An antibody Fv against a Roseivirga YceI-like protein

The starting design is an antibody Fv modelled against the lipid/polyisoprenoid-binding YceI-like domain-containing protein from Roseivirga. Its heavy chain sits on a largely charged patch and its light chain on a mostly hydrophobic one. All structures and outcomes here are computed rather than measured, so any statement about binding is a prediction.

Target: MKSSNTSLKVILTLVMLSFAVSCGSGNSESSNSDRPFNPVGKWEYKVTTDVSYGEIDISKSGNTFKAVMTTEVFGTLDLMNLKIEENVLTADLDVGGTPAIIKCEFDGDDFTGAVVAGETTFPMVGQRAGD

Starting design: VH: EVQLQQSGPELVKPGASVKMSCKASGYTFTRHSMHWVKQKPGQGLEWIGYIDPDDGETKYNEKFKGKATLTSDKSSSTAYMELSSLTSEDSAVYYCARNGDFDYWGQGTLVTVSA VL: DIVMTQSPATLSVTPGDRVSLSCRASQSILNKLHWYRQKSHESPRLLIKYAKILESGIPSRFSGSGSGSDFTLSINSVEPEDVGVYYCQNSLGGLITFGSGTKLEIK

The two are predicted to dock like this:
Amino acid sequence: MKSSNTSLKVILTLVMLSFAVSCGSGNSESSNSDRPFNPVGKWEYKVTTDVSYGEIDISKSGNTFKAVMTTEVFGTLDLMNLKIEENVLTADLDVGGTPAIIKCEFDGDDFTGAVVAGETTFPMVGQRAGD
Amino acid sequence: EVQLQQSGPELVKPGASVKMSCKASGYTFTRHSMHWVKQKPGQGLEWIGYIDPDDGETKYNEKFKGKATLTSDKSSSTAYMELSSLTSEDSAVYYCARNGDFDYWGQGTLVTVSA
Amino acid sequence: DIVMTQSPATLSVTPGDRVSLSCRASQSILNKLHWYRQKSHESPRLLIKYAKILESGIPSRFSGSGSGSDFTLSINSVEPEDVGVYYCQNSLGGLITFGSGTKLEIK
């Protein structure tokens, strides 16, 4: 299922707002809004400027989250220094030798976000994978 | 196997338009961008633009805005490029290529603009 | 606009030579640099992606190095079938620019 309600214009606007607005307890408007947000599971993503797809697989052991990001070219990347607070994920990445930071803001079964490497921002959108 | 099969050569007059095709097979068409590249005889490569077949978004090299129009058809896994107001400067081979690292290329479509 | 500068324009070699082709970007493009070879009357073929990753099916005599703005394609022992024009290409931010090419010839 493609996320046709997230255009490049909308993605860029949301990413810019995410950089300007501090993260807090999100107002989730998902169909499960009266349940606590649970980021665990598989998420499909698209890096919109590259038209590049992959998955982020988030798991939890005790109180510690782990996440791996499957990419088209660089294989599976570990999300280092991972923090998930309310509806916001932040982490460090090493993308083929290039240091980067990822930030994702979840809204129900969708997210918007970005990867920042050097002075370049790579906008992302994503949605929870089936299952 | 991934294949990009382009439409055949075109011989056209100045001022006309031409629309060429690039039929994709062997992969999920909507998961990869499609780029178009111009090459005049004996010359280098010049990027025209891309289309995202998933949502129809396009991006163009400024030099080709107003000259090239990129479209696609999900149901036939086919990308199209239309060149308008043709002049002799448009005589070239035009390639389609997949993704920003151009991992697969079509065989090229020769366009000859002749009075 | 990111300008990609390739050098030399033409390189004449003997089979077995080790050669290096240069590509410079006018600003950092991270690792978003790709190398192609185009043989006469053929479509270009991807050799190296993301500066250093050898494309499947490309002989191991090809390698890529560099990051940021200075990149090199190396062929550690040139073979006659390596004749052609080599292009580097930037893909940073979804905007594509090509170098002008290096023509590799056999003496």

Binder residues carry H: or L: for the heavy or light chain and are numbered sequentially along each chain, not by an antibody scheme. Target residues have no prefix.

In CDR-H1, H:R31 forms a salt bridge with E44 and rests against Y53, while H:S33 meets V51. In CDR-H2, H:D52, H:D54 and H:D55 pair with K46, and H:D52 also touches V51. On the light side, L:L30, L:K32 and L:L92 gather around F122 and also reach A117, D50 and T120, respectively. L:Y50 lies against V73 and F74 in a target loop, and L:I53 adds contact with F74. Each variant is built on and compared with the template, meaning the best design so far.

The first variant combines H:T30L and L:I53V. The threonine only grazes Y53, while the isoleucine rests on F74. The variant ranks about level with the template, and neither swap is kept. H:L30 still only grazes Y53, and the shorter L:V53 just brushes V73 and F74, which suggests that close packing at L:53 contributes little.

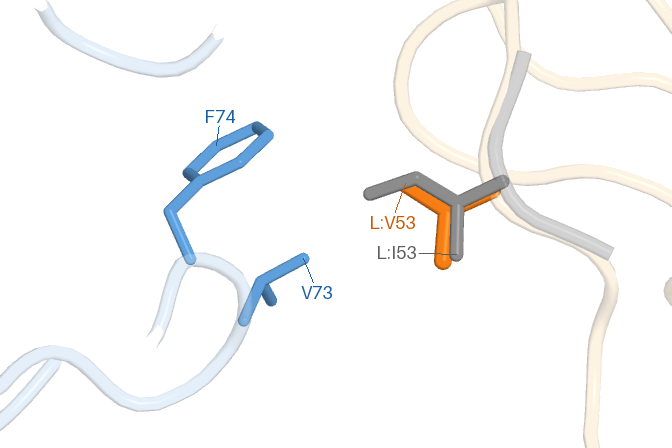
L:I53V beside V73 and F74, with the old side chain gray, the new one orange and target residues blue. The close-ups each come from a single predicted structure, whose polar contacts are dashed; the description keeps to bonds found in a majority of the models.

H:Y50F comes with L:L30N. The tyrosine lightly touches T48, T49 and V51, and the leucine sits against A117 and F122. This pair ranks far lower and is dropped. The variant has no reliable pose from which to read contacts. Putting a polar amide on a hydrophobic patch is a plausible cause, though loss of the tyrosine hydroxyl cannot be excluded.

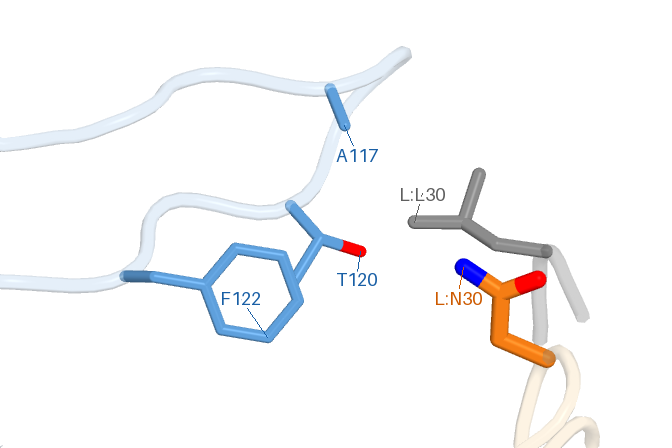
L:L30N with target residues A117, T120 and F122.

H:S33V and H:D52N both change residues that touch V51, with the aspartate also bridging to K46. The result ranks far lower, so the template stands. Here too the binder cannot be placed with confidence. Asparagine lacks the charge that complements K46, and a branched valine may crowd V51, so either swap could be responsible.

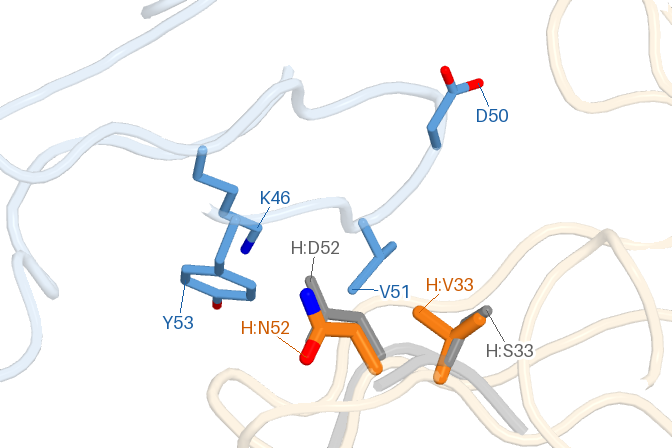
H:D52N and H:S33V laid onto the earlier design's pose, near K46, D50, V51 and Y53.

L:N31F replaces a CDR-L1 asparagine that skims F74, V95, G96 and T98. The ranking is essentially unchanged, and the swap is not adopted. The new ring does settle against F74, V95 and T98, and the contacts do not explain why that brings no gain.

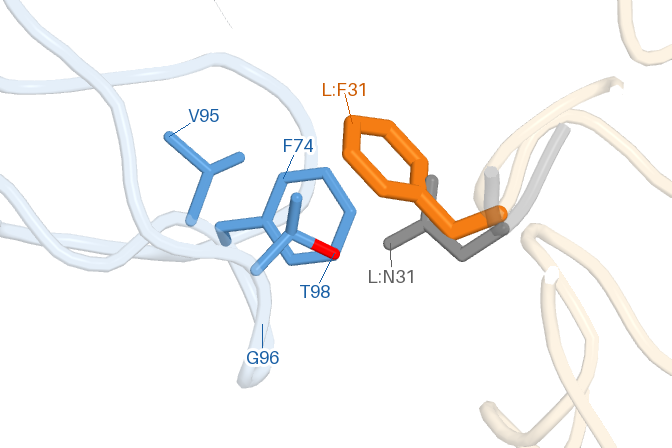
L:N31F among F74, V95, G96 and T98.

Next, H:H32K is paired with L:K32F. The histidine makes only slight contact with V51 and E72, while the light-chain lysine bridges to D50 and lies along F122. The variant ranks higher and becomes the template. H:K32 now forms a salt bridge with E72, and L:F32 keeps the F122 contact while giving up the bridge to D50. The gain could come from the new charge pair, from an aromatic partner suiting F122 better, or from both.

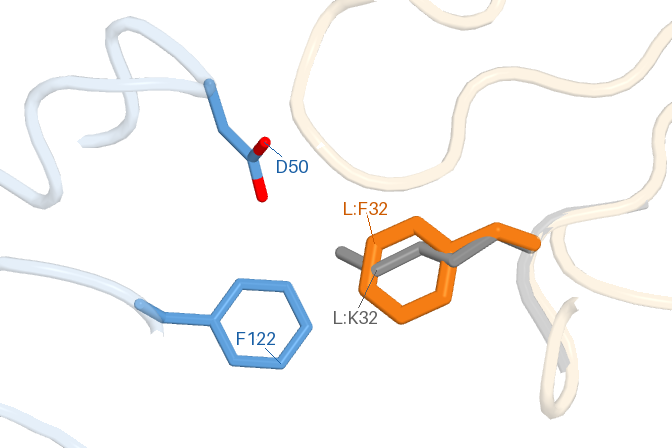
L:K32F next to D50 and F122.

L:F32I and L:Y50R replace the ring on F122 and the ring on V73 and F74. Together they rank far lower, and both are discarded. No dependable pose emerges. Arginine probably suits the hydrophobic loop residues poorly, and isoleucine may fail to cover F122, but the effects cannot be separated.

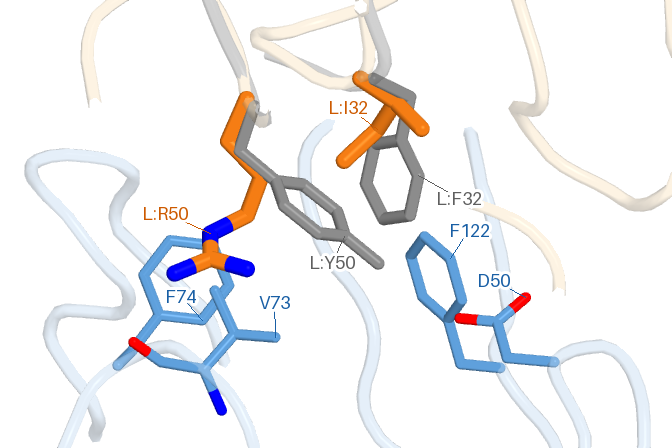
L:Y50R and L:F32I laid onto the earlier design's pose, with D50, V73, F74 and F122.

L:G93L puts a side chain on a CDR-L3 glycine that hardly reaches T49. It ranks higher and is carried forward. The leucine fits against T49, T120 and F122, apparently filling space that glycine leaves empty. This single swap comes out ahead even though H:D55 loses its bridge to K46 and L:L92 loses its packing against T120.

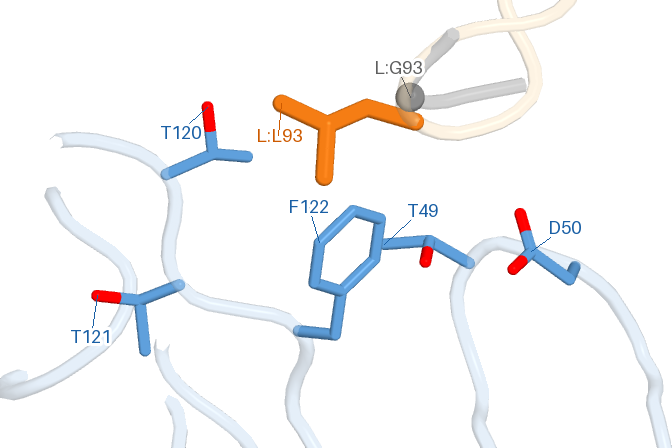
L:G93L with T49, D50, T120, T121 and F122.

Four swaps then come together: H:S33A, H:G100N, H:D101S and L:N31F. The serine touches V51, the CDR-H3 glycine and aspartate have no lasting target contact, and the asparagine skims the patch around F74 and V95. The combination ranks higher, and all four enter the template. H:A33 keeps the V51 contact, H:N100 hydrogen-bonds to the backbone of T49, H:S101 has no steady partner, and L:F31 lies against F74, V95 and T98. Since L:N31F alone makes no difference on the starting design, the new hydrogen bond is an attractive explanation. Removing an acidic residue against an acidic target might also help, and no one swap can take the credit.

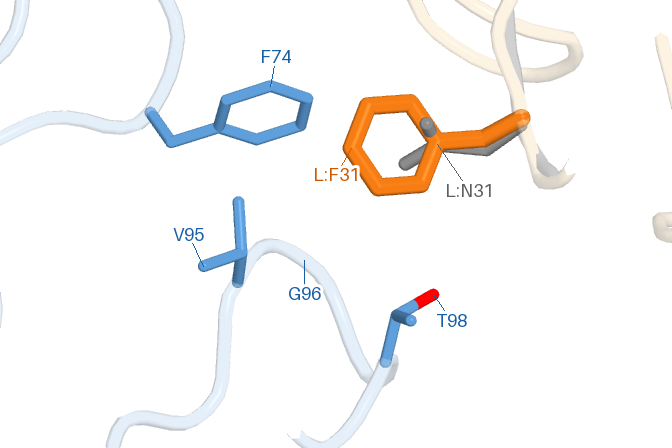
L:N31F beside F74, V95, G96 and T98.

L:L30E changes a leucine that, in this template, rests on F122. The variant ranks lower, so leucine stays. Glutamate loses that packing and only brushes A117, G118, E119 and T120. The site seems to prefer a nonpolar side chain, in keeping with the variant containing L:L30N, and nearby E119 may further disfavor a negative charge.

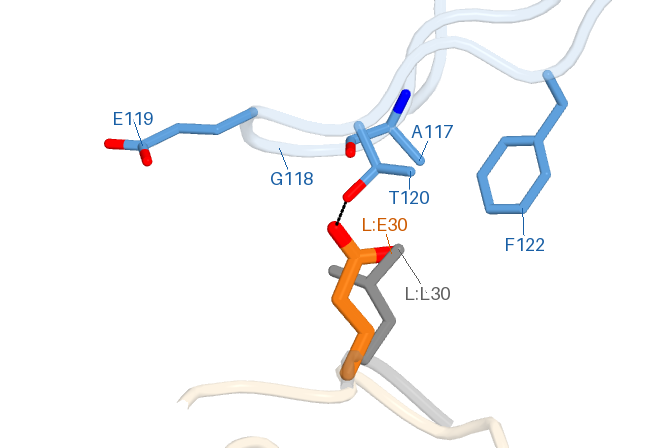
L:L30E near A117, G118, E119, T120 and F122.

L:Y50F removes the hydroxyl from the tyrosine lying on V73 and F74. It ranks about the same, and the template keeps tyrosine. Phenylalanine makes the same contacts, so the ring appears to be the useful part of this residue.

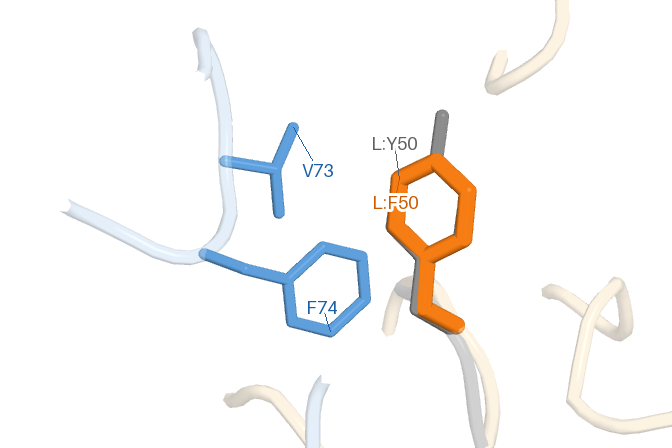
L:Y50F alongside V73 and F74.

L:I53L exchanges the isoleucine on F74 for its isomer. The ranking holds steady, and the swap is left out. Leucine also sits against F74. Taken with the earlier valine, this suggests a position that tolerates different aliphatic shapes.

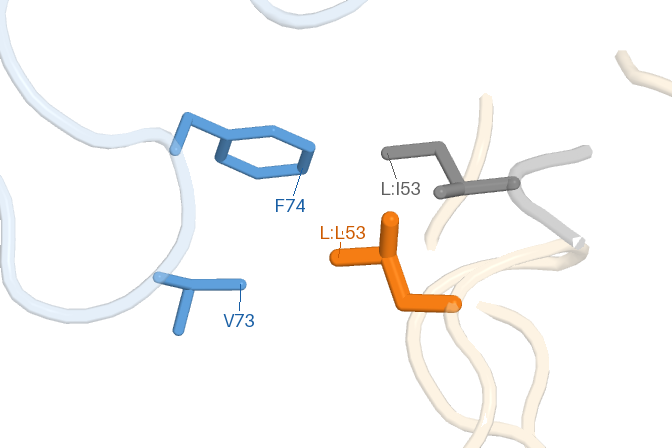
L:I53L next to V73 and F74.

H:R31Y is tried with L:L93F. The arginine pairs with E44 and leans on Y53, while the leucine contacts T49, T120 and F122. This variant ranks lower and is set aside. H:Y31 has no salt bridge and only grazes V51, Y53 and E72, whereas L:F93 retains the leucine's partners. Elsewhere, H:D54 gains a bridge to K46, L:L30 gains contact with T120, and the H:N100 hydrogen bond moves from the backbone of T49 to that of D50. Losing the arginine's interactions is the likelier cause, although the bulkier ring at L:93 may also shift the fit.

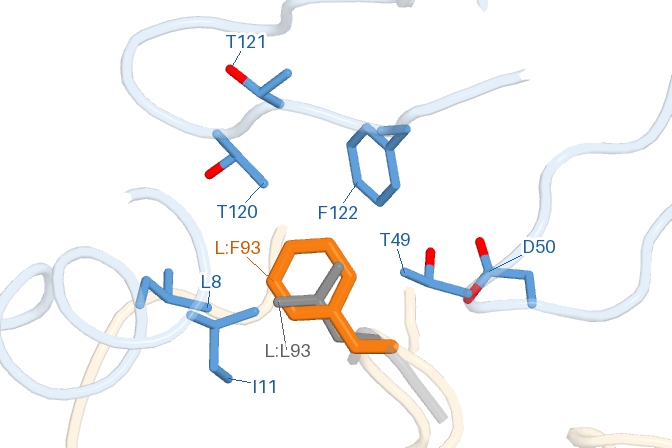
L:L93F with the old binder laid onto the new pose, near T49, D50, T120 and F122.

H:Y50V and H:D55S shrink two CDR-H2 residues. The tyrosine is in marginal contact with T48, T49 and V51, and the aspartate now only grazes K46. The pair ranks on a par with the template, which is retained. Neither new residue holds a steady target contact, while H:D54 gains a bridge to K46. Both positions look peripheral, and the neighboring aspartate may make up for the lost charge.

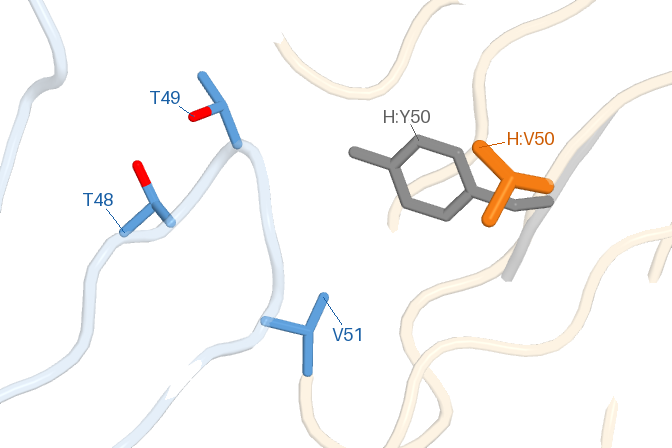
H:Y50V near T48, T49 and V51.

H:K32H and L:F31I replace the lysine paired with E72 and the ring on F74, V95 and T98. There is no clear change in rank, and neither is kept. The histidine only skims V51 and E72, while the isoleucine sits against F74 and G96. The E72 bridge thus seems dispensable, which hints that L:K32F matters more in the earlier pairing with H:H32K, though no variant isolates it.

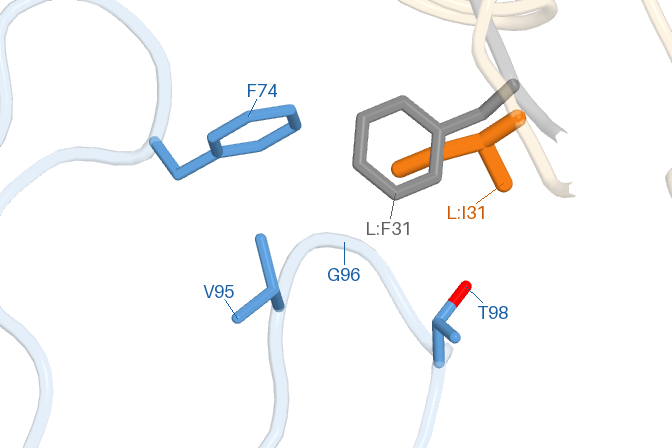
L:F31I among F74, V95, G96 and T98.

The best design overall is the template produced by the four-swap variant. It carries H:H32K, H:S33A, H:G100N, H:D101S, L:N31F, L:K32F and L:G93L. It ranks far higher than the starting design, and its interface is predicted with confidence.

Final design: VH: EVQLQQSGPELVKPGASVKMSCKASGYTFTRKAMHWVKQKPGQGLEWIGYIDPDDGETKYNEKFKGKATLTSDKSSSTAYMELSSLTSEDSAVYYCARNNSFDYWGQGTLVTVSA VL: DIVMTQSPATLSVTPGDRVSLSCRASQSILFFLHWYRQKSHESPRLLIKYAKILESGIPSRFSGSGSGSDFTLSINSVEPEDVGVYYCQNSLLGLITFGSGTKLEIK

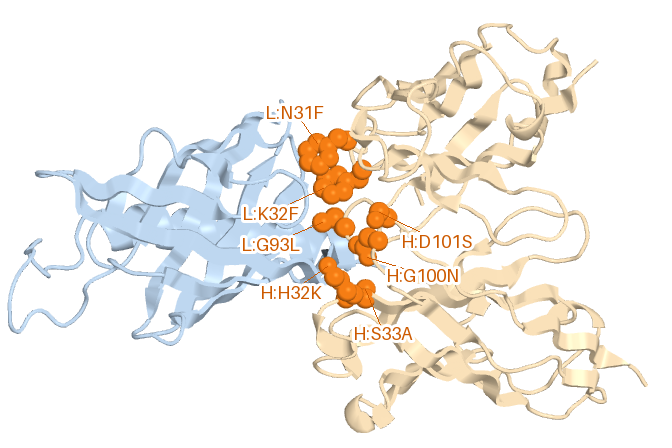
The whole final complex, with the target pale blue, the binder pale orange and side chains that differ from the start shown as orange spheres.

Against this target, the predictions favor a hydrophobic light-chain cluster around F122, made of L:L30, L:F32, L:L92 and L:L93. The clearest evidence is for leucine at L:30 and L:93, each tested by a single swap. At V73 and F74 they favor keeping a ring at L:50, either tyrosine or phenylalanine, while L:31 and L:53 accept several side chains. On the heavy chain they favor complementary charges, H:R31 for E44 and H:D52 for K46, along with a small residue at H:33 against V51 and an asparagine at H:100 reaching the T49 backbone. These heavy-chain preferences are less certain because they rest on combined swaps, and H:32, H:50 and H:55 appear more forgiving. The predictions argue against polar or acidic residues at L:30, replacing the rings at L:32 and L:50 together, enlarging H:33 while neutralizing H:D52, and giving up H:R31 while enlarging L:93.